The binder covered a largely nonpolar surface of an Actinomycetes integrase, possibly a single domain of that protein. A loop bearing proline and valine formed one part of the patch, and a strand bearing two leucines formed another, with lysine and arginine side chains close by.

Target sequence: MRDNTTGGQPKGMSREDLLALPVAVDLETSNRALGLGRSKGYELAKRGAYPCKVLRLGNAYRVVTADLLDLLGLAA

Starting binder, an 85-residue minibinder: EFKNLSKKERKKMQAFLMKKLEEFEKKAEELMDQGKYEEAMQLAFDFFDWLAKNYLEFFRQNPKFALKFYKEFAKMADKIQKKLQ

All structures and changes in binding described here were computed, and none was measured at the bench.

The starting binder met the target with its second and third helices. Its Met41, Gln42, Phe45, Ala77 and Gln81 lay along the target strand from Leu55 to Leu57, while its Phe48, Leu56, Arg60, Tyr70 and Phe73 covered the stretch from Ala20 to Ala24. Each variant was built from the best design so far, the incumbent, and compared with it.

## Variant 1: position 63

The first variant changed binder proline 63 to leucine, and the predicted call was a large loss of binding. Pro63, in the third helix, had made no lasting contact with the target, yet with leucine there the binder could not be placed reliably. The contacts did not explain the loss. The starting design remained the incumbent.

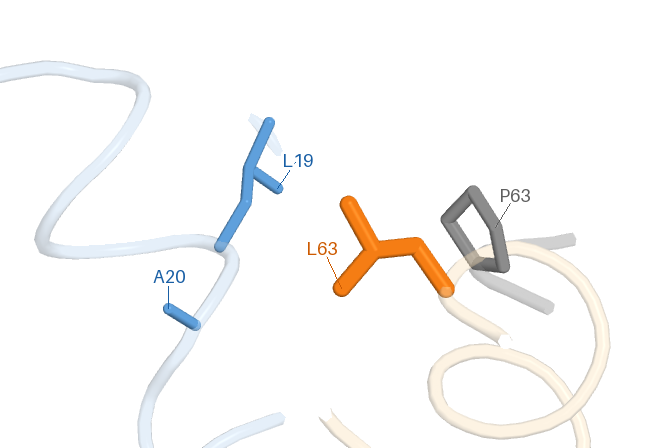
Binder proline 63 to leucine, with the old side chain in gray, the new one in orange, and target Leu19 and Ala20 in blue. Here and below, any dashes link polar atoms that lie close in one sampled model; the text counts only contacts that most of the models share.

## Variant 2: position 56

In the leucine 56 to phenylalanine variant, the modelled interaction with the target was greatly weakened. Binder Leu56, in the second helix, had rested against target Pro22, and the variant had no dependable binding position. Both side chains are hydrophobic, so the larger, rigid ring may have been a poor fit against the proline. Leucine was kept.

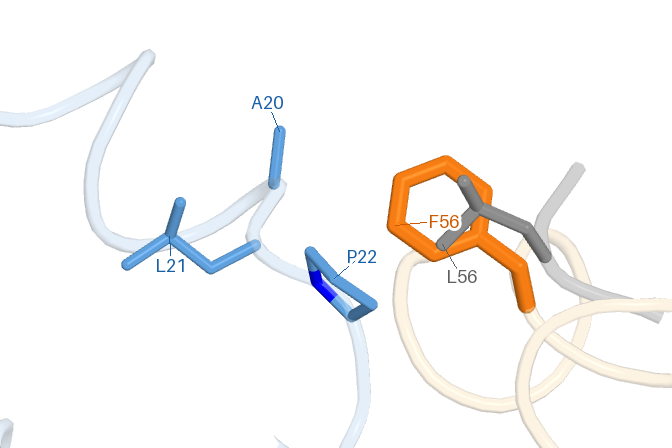
Binder leucine 56 to phenylalanine, with target Ala20, Leu21 and Pro22.

## Variant 3: positions 45 and 60

Phenylalanine 45 to tyrosine, together with arginine 60 to methionine, was expected to come out far behind the incumbent. From the binder's second helix, Phe45 had packed against target Leu55, Leu57 and Arg62, while Arg60 had touched target Ala20 and hydrogen-bonded to its backbone. No trustworthy complex emerged. A methionine side chain cannot donate that hydrogen bond, but the loss could not be assigned to either mutation alone. Both were dropped.

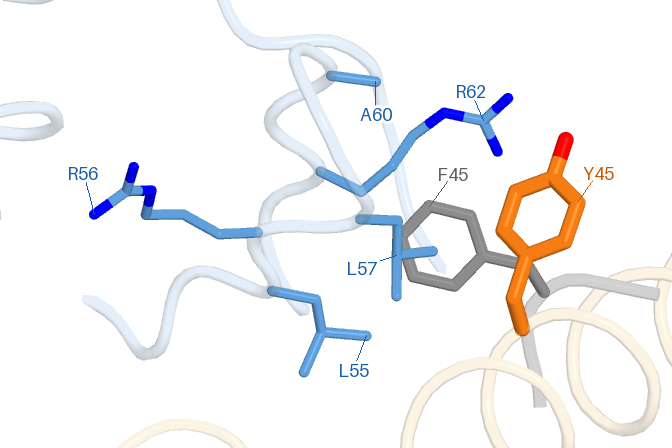
Binder phenylalanine 45 to tyrosine, with target Leu55, Leu57 and Arg62.

## Variant 4: position 41

The methionine 41 to isoleucine variant was predicted to bind far less avidly than the incumbent. Binder Met41, in the second helix, had lain across target Leu55 and Leu57, and the binder's placement became uncertain without it. Isoleucine is shorter and branches near the backbone, so it probably could not follow the same path over the leucines. Methionine stayed.

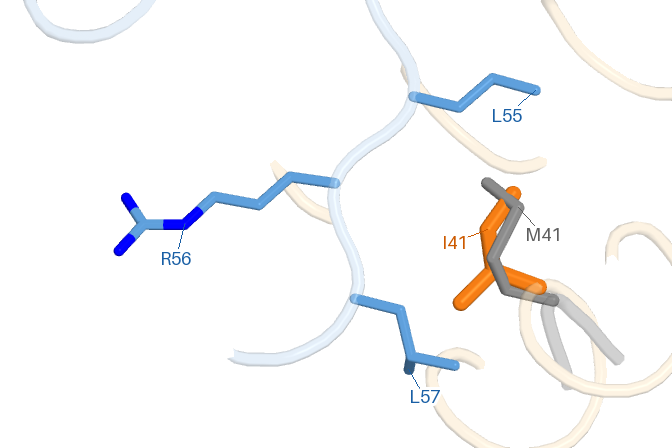
Binder methionine 41 to isoleucine, with target Leu55, Arg56 and Leu57.

## Variant 5: position 78

Next came aspartate 78 to isoleucine, for which the predicted call was much stronger binding. Binder Asp78, in the third helix, had packed against target Lys53 and formed a salt bridge with it. Isoleucine kept the packing and gave up the charge pair. A close approach between the positive charges of binder Lys82 and target Lys53 also disappeared.

Lysine has a long hydrocarbon stem, and a salt bridge near solvent often contributes little. Nonpolar contact with that stem, relief of the repulsion, or both could have accounted for the gain. This variant became the incumbent.

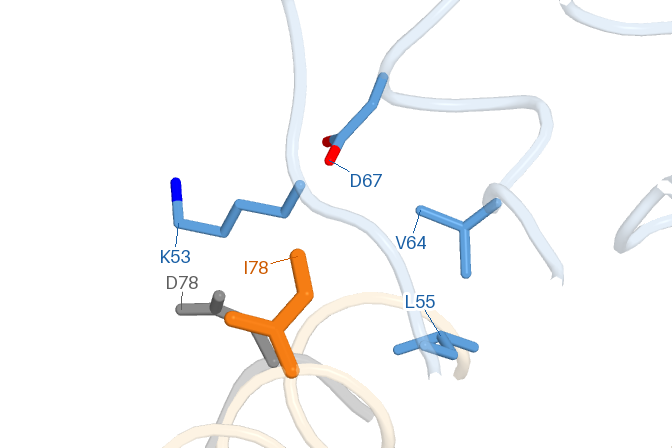
Binder aspartate 78 to isoleucine, with target Lys53, Leu55, Val64 and Asp67.

## Variant 6: position 70

With tyrosine 70 changed to arginine, the computed interaction was severely weakened. Binder Tyr70, in the third helix, had hydrogen-bonded to the backbone of target Leu21 and Val23 while nestling against Pro22, Val23 and Thr65. The arginine variant found no convincing position on the target. Arginine can donate hydrogen bonds, but its flexible, charged chain presumably could not replace a ring holding a hydroxyl in place. Tyrosine was retained.

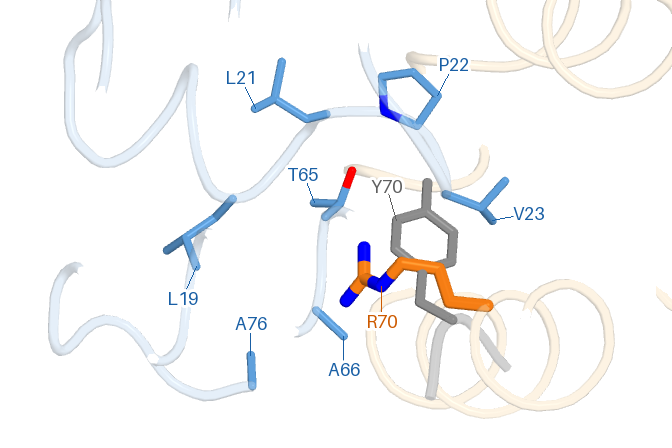
Binder tyrosine 70 to arginine, with target Leu21, Pro22, Val23 and Thr65.

## Variant 7: position 60

Arginine 60 to leucine was predicted to fall far behind the incumbent. Binder Arg60 had both packed against target Ala20 and bonded to its backbone, whereas the leucine variant gave no reliable complex. The shorter, nonpolar side chain likely lacked the reach as well as the hydrogen bond. The mutation was discarded.

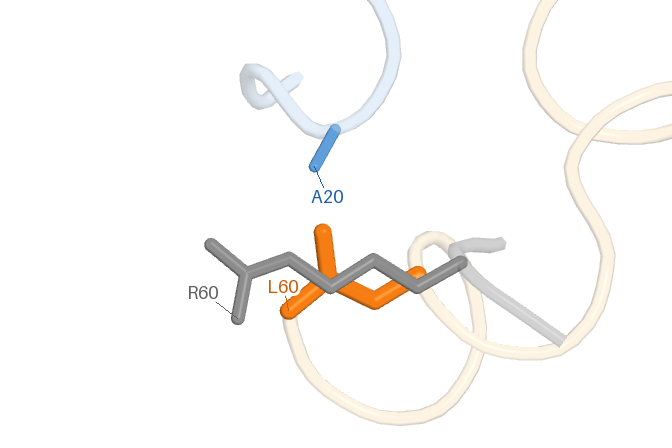
Binder arginine 60 to leucine, with target Ala20.

## Variant 8: position 60

The arginine 60 to glutamate variant was expected to bind less avidly than the incumbent. Binder Glu60 still touched target Ala20, but the backbone hydrogen bond was gone, as a carboxylate cannot donate one. The loss was milder than with leucine, which suggested that a polar side chain suited this site better than a branched hydrophobe. Arginine stayed.

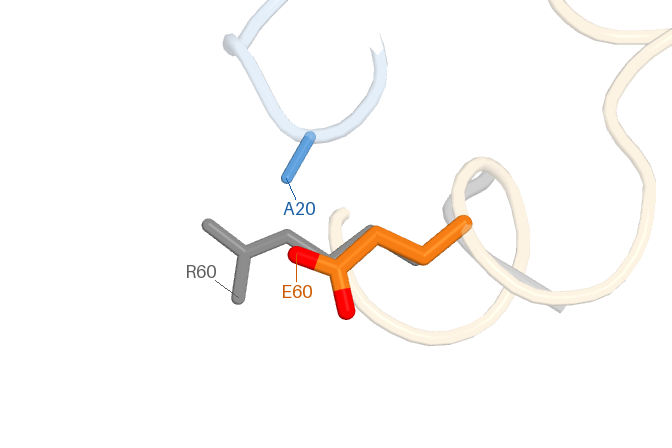
Binder arginine 60 to glutamate, with target Ala20.

## Variant 9: position 70

For tyrosine 70 to glutamine, the predicted call was sharply reduced binding. Binder Gln70 kept contact with target Val23 and Thr65, and it reached Ala66, bonding to that residue's backbone. It lost the packing against target Pro22 and the backbone bonds to Leu21 and Val23. The new contacts apparently did not make up for tyrosine's hold on the loop, and the incumbent stood.

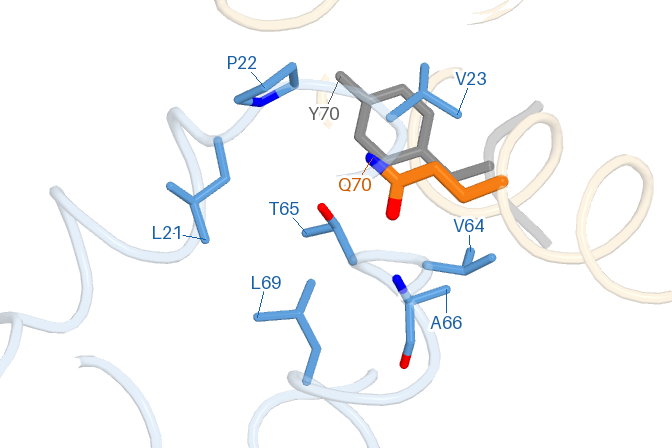
Binder tyrosine 70 to glutamine, with target Leu21, Pro22, Val23, Thr65 and Ala66.

## Variant 10: position 63

When proline 63 to leucine was tried in the Ile78 background, the modelled interaction was strengthened. Binder Leu63 packed against target Leu19, adding a hydrophobic contact where proline had made no steady one. The same mutation had fared very badly in the starting design, which differed only at position 78. Ile78 may have settled the interface enough for the extra contact to count, although the contacts alone did not explain the reversal. The new incumbent carried Leu63 and Ile78.

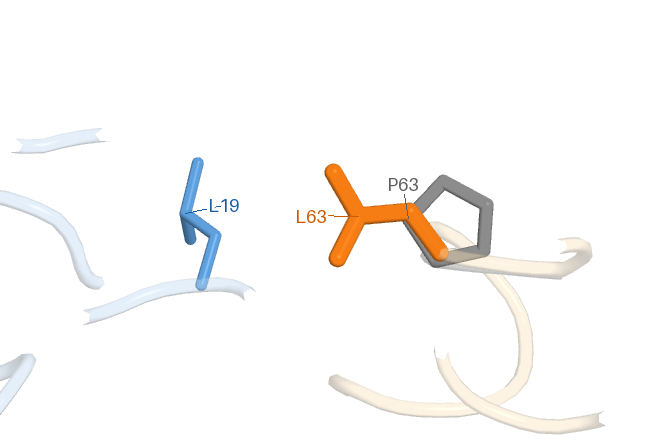
Binder proline 63 to leucine, with target Leu19.

## Variant 11: position 77

Alanine 77 to asparagine was expected to trail the incumbent by a wide margin. This residue of the binder's third helix touched target Leu55 both before and after, so no lost contact accounted for the result. A larger, polar amide may have been costly to bury against a leucine, and asparagine also favors helices less than alanine does. Alanine was kept.

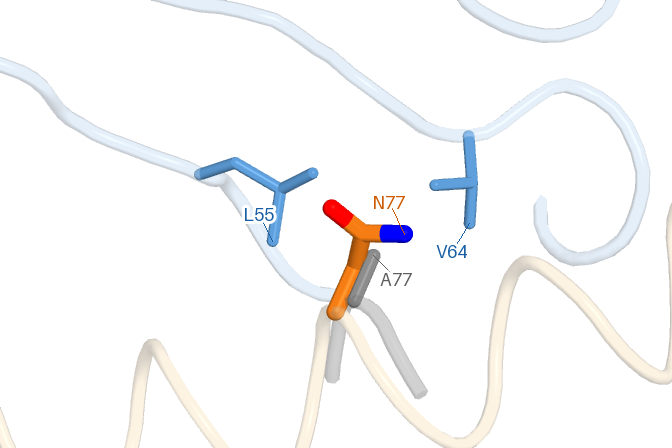
Binder alanine 77 to asparagine, with target Leu55 and Val64.

## Variant 12: position 60

The arginine 60 to glutamate variant, now carrying Leu63, was predicted to bind less avidly than the incumbent. As before, binder Glu60 stayed against target Ala20 without bonding to its backbone. The repeat supported the inference that this hydrogen bond mattered, and Arg60 remained.

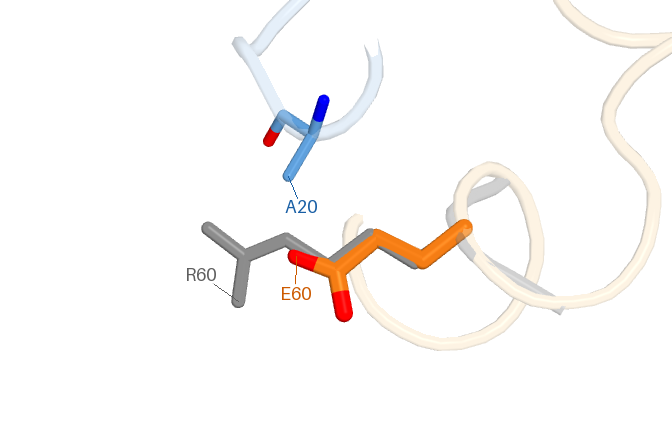
Binder arginine 60 to glutamate, beside target Ala20.

## Variant 13: position 45

Phenylalanine 45 to isoleucine came next, and the prediction was a steep drop in binding. The binder's ring had spanned target Leu55, Leu57 and Arg62, and with isoleucine no well-defined complex was obtained. Hydrophobicity alone seemed insufficient here. A broad, flat ring can cover leucines and lie alongside an arginine in a way that a compact, branched side chain cannot. Phenylalanine stayed.

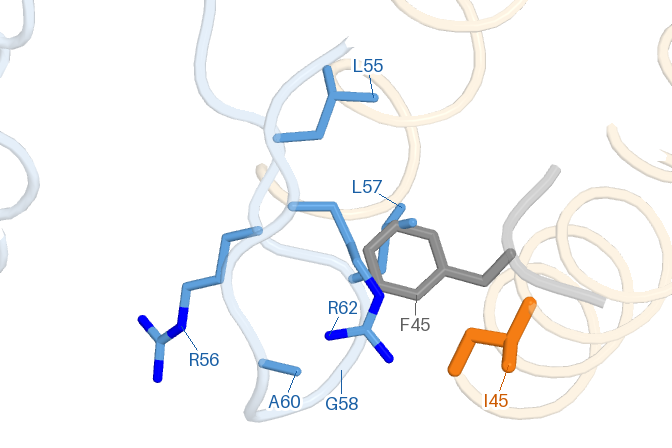
Binder phenylalanine 45 to isoleucine, with target Leu55, Leu57 and Arg62.

## Variant 14: positions 1 and 48

In the variant combining glutamate 1 to serine with phenylalanine 48 to alanine, the computed interaction was strengthened. Binder residue 1, in a loop at the start of the chain, made no persistent target contact in either form. In the second helix, Phe48 had pressed against target Val23, Ala24 and Arg62, whereas Ala48 only grazed Val23 and Ala24.

The reduced contact offered no direct explanation for a gain. Removing the ring might have let neighboring side chains seat better, but neither mutation was tested alone. Both passed into the new incumbent.

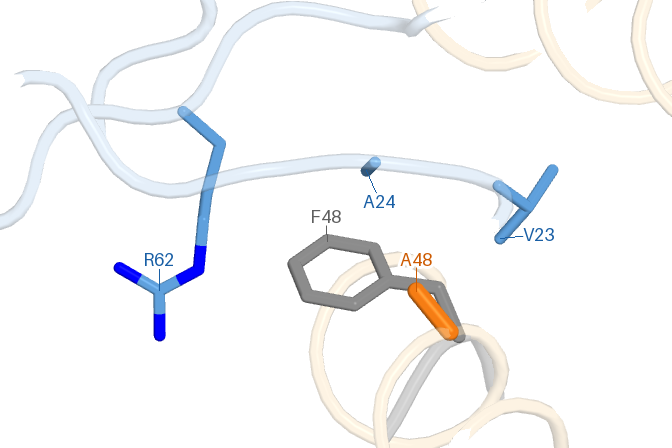
Binder phenylalanine 48 to alanine, with target Val23, Ala24 and Arg62.

## Variant 15: positions 45 and 63

The variant pairing phenylalanine 45 to tyrosine with leucine 63 to valine was predicted to bind about as well as the incumbent. Binder Tyr45 kept the ring's contacts, also touched target Ala60, and hydrogen-bonded to the backbone of Leu55, Leu57 and Ala60. The binder's shorter Val63 only brushed target Leu19.

A gain at one site may have offset a loss at the other, or both mutations may have mattered little. Tyrosine at least appeared to fit position 45 in this background. Neither mutation was carried forward.

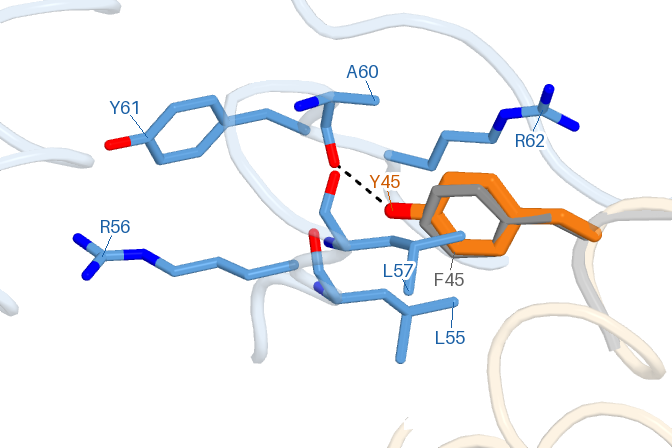
Binder phenylalanine 45 to tyrosine, with target Leu55, Leu57, Ala60 and Arg62.

## Variant 16: position 45

Phenylalanine 45 to aspartate was expected to come out far behind the incumbent. Without the ring against target Leu55, Leu57 and Arg62, the binder had no credible placement. Aspartate could in principle pair with the arginine, but it probably left the leucines uncovered and put a charge against a nonpolar surface. The incumbent was unchanged.

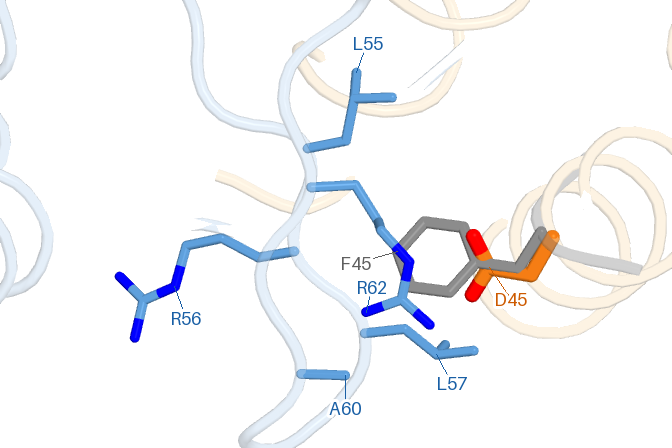
Binder phenylalanine 45 to aspartate, laid onto the incumbent's pose, with target Leu55, Leu57 and Arg62.

## The resulting design

The best design overall was variant 14, which carried glutamate 1 to serine, phenylalanine 48 to alanine, proline 63 to leucine and aspartate 78 to isoleucine. It was predicted to bind far better than the starting design, and its interface was modelled with confidence.

Final sequence: SFKNLSKKERKKMQAFLMKKLEEFEKKAEELMDQGKYEEAMQLAFDFADWLAKNYLEFFRQNLKFALKFYKEFAKMAIKIQKKLQ

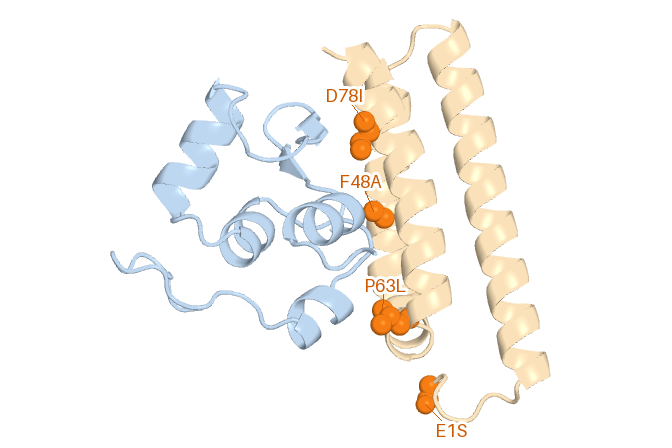
The whole final complex, with the target in pale blue, the binder in pale orange, and the side chains that differ from the start as orange spheres.

## What the predictions favored

Over target Leu55 and Leu57, the predictions favored an aromatic ring at binder position 45, a flexible methionine at 41 and a small alanine at 77. Binder Gln42 and Gln81 also met this strand, and Phe73 and Ala74 covered target Val64, but those positions were never varied.

Along target Ala20 to Val23, the preference was for close packing combined with hydrogen bonds to the backbone, supplied by binder Tyr70 and Arg60, with Leu56 against target Pro22. Isoleucine at binder position 78 was preferred to a charge partner for target Lys53. Leucine at binder position 63, reaching target Leu19, helped only once Ile78 was present. Position 48 did not need a ring, at least alongside Ser1.

The predictions argued against giving up the aromatic side chain at binder position 45 or 70, or the hydrogen-bond donor at 60. They also disfavored isoleucine at 41, phenylalanine at 56 and asparagine at 77, though the first two were tried only in the starting background. This surface appeared to reward nonpolar side chains of a particular shape, together with polar groups that reached its backbone.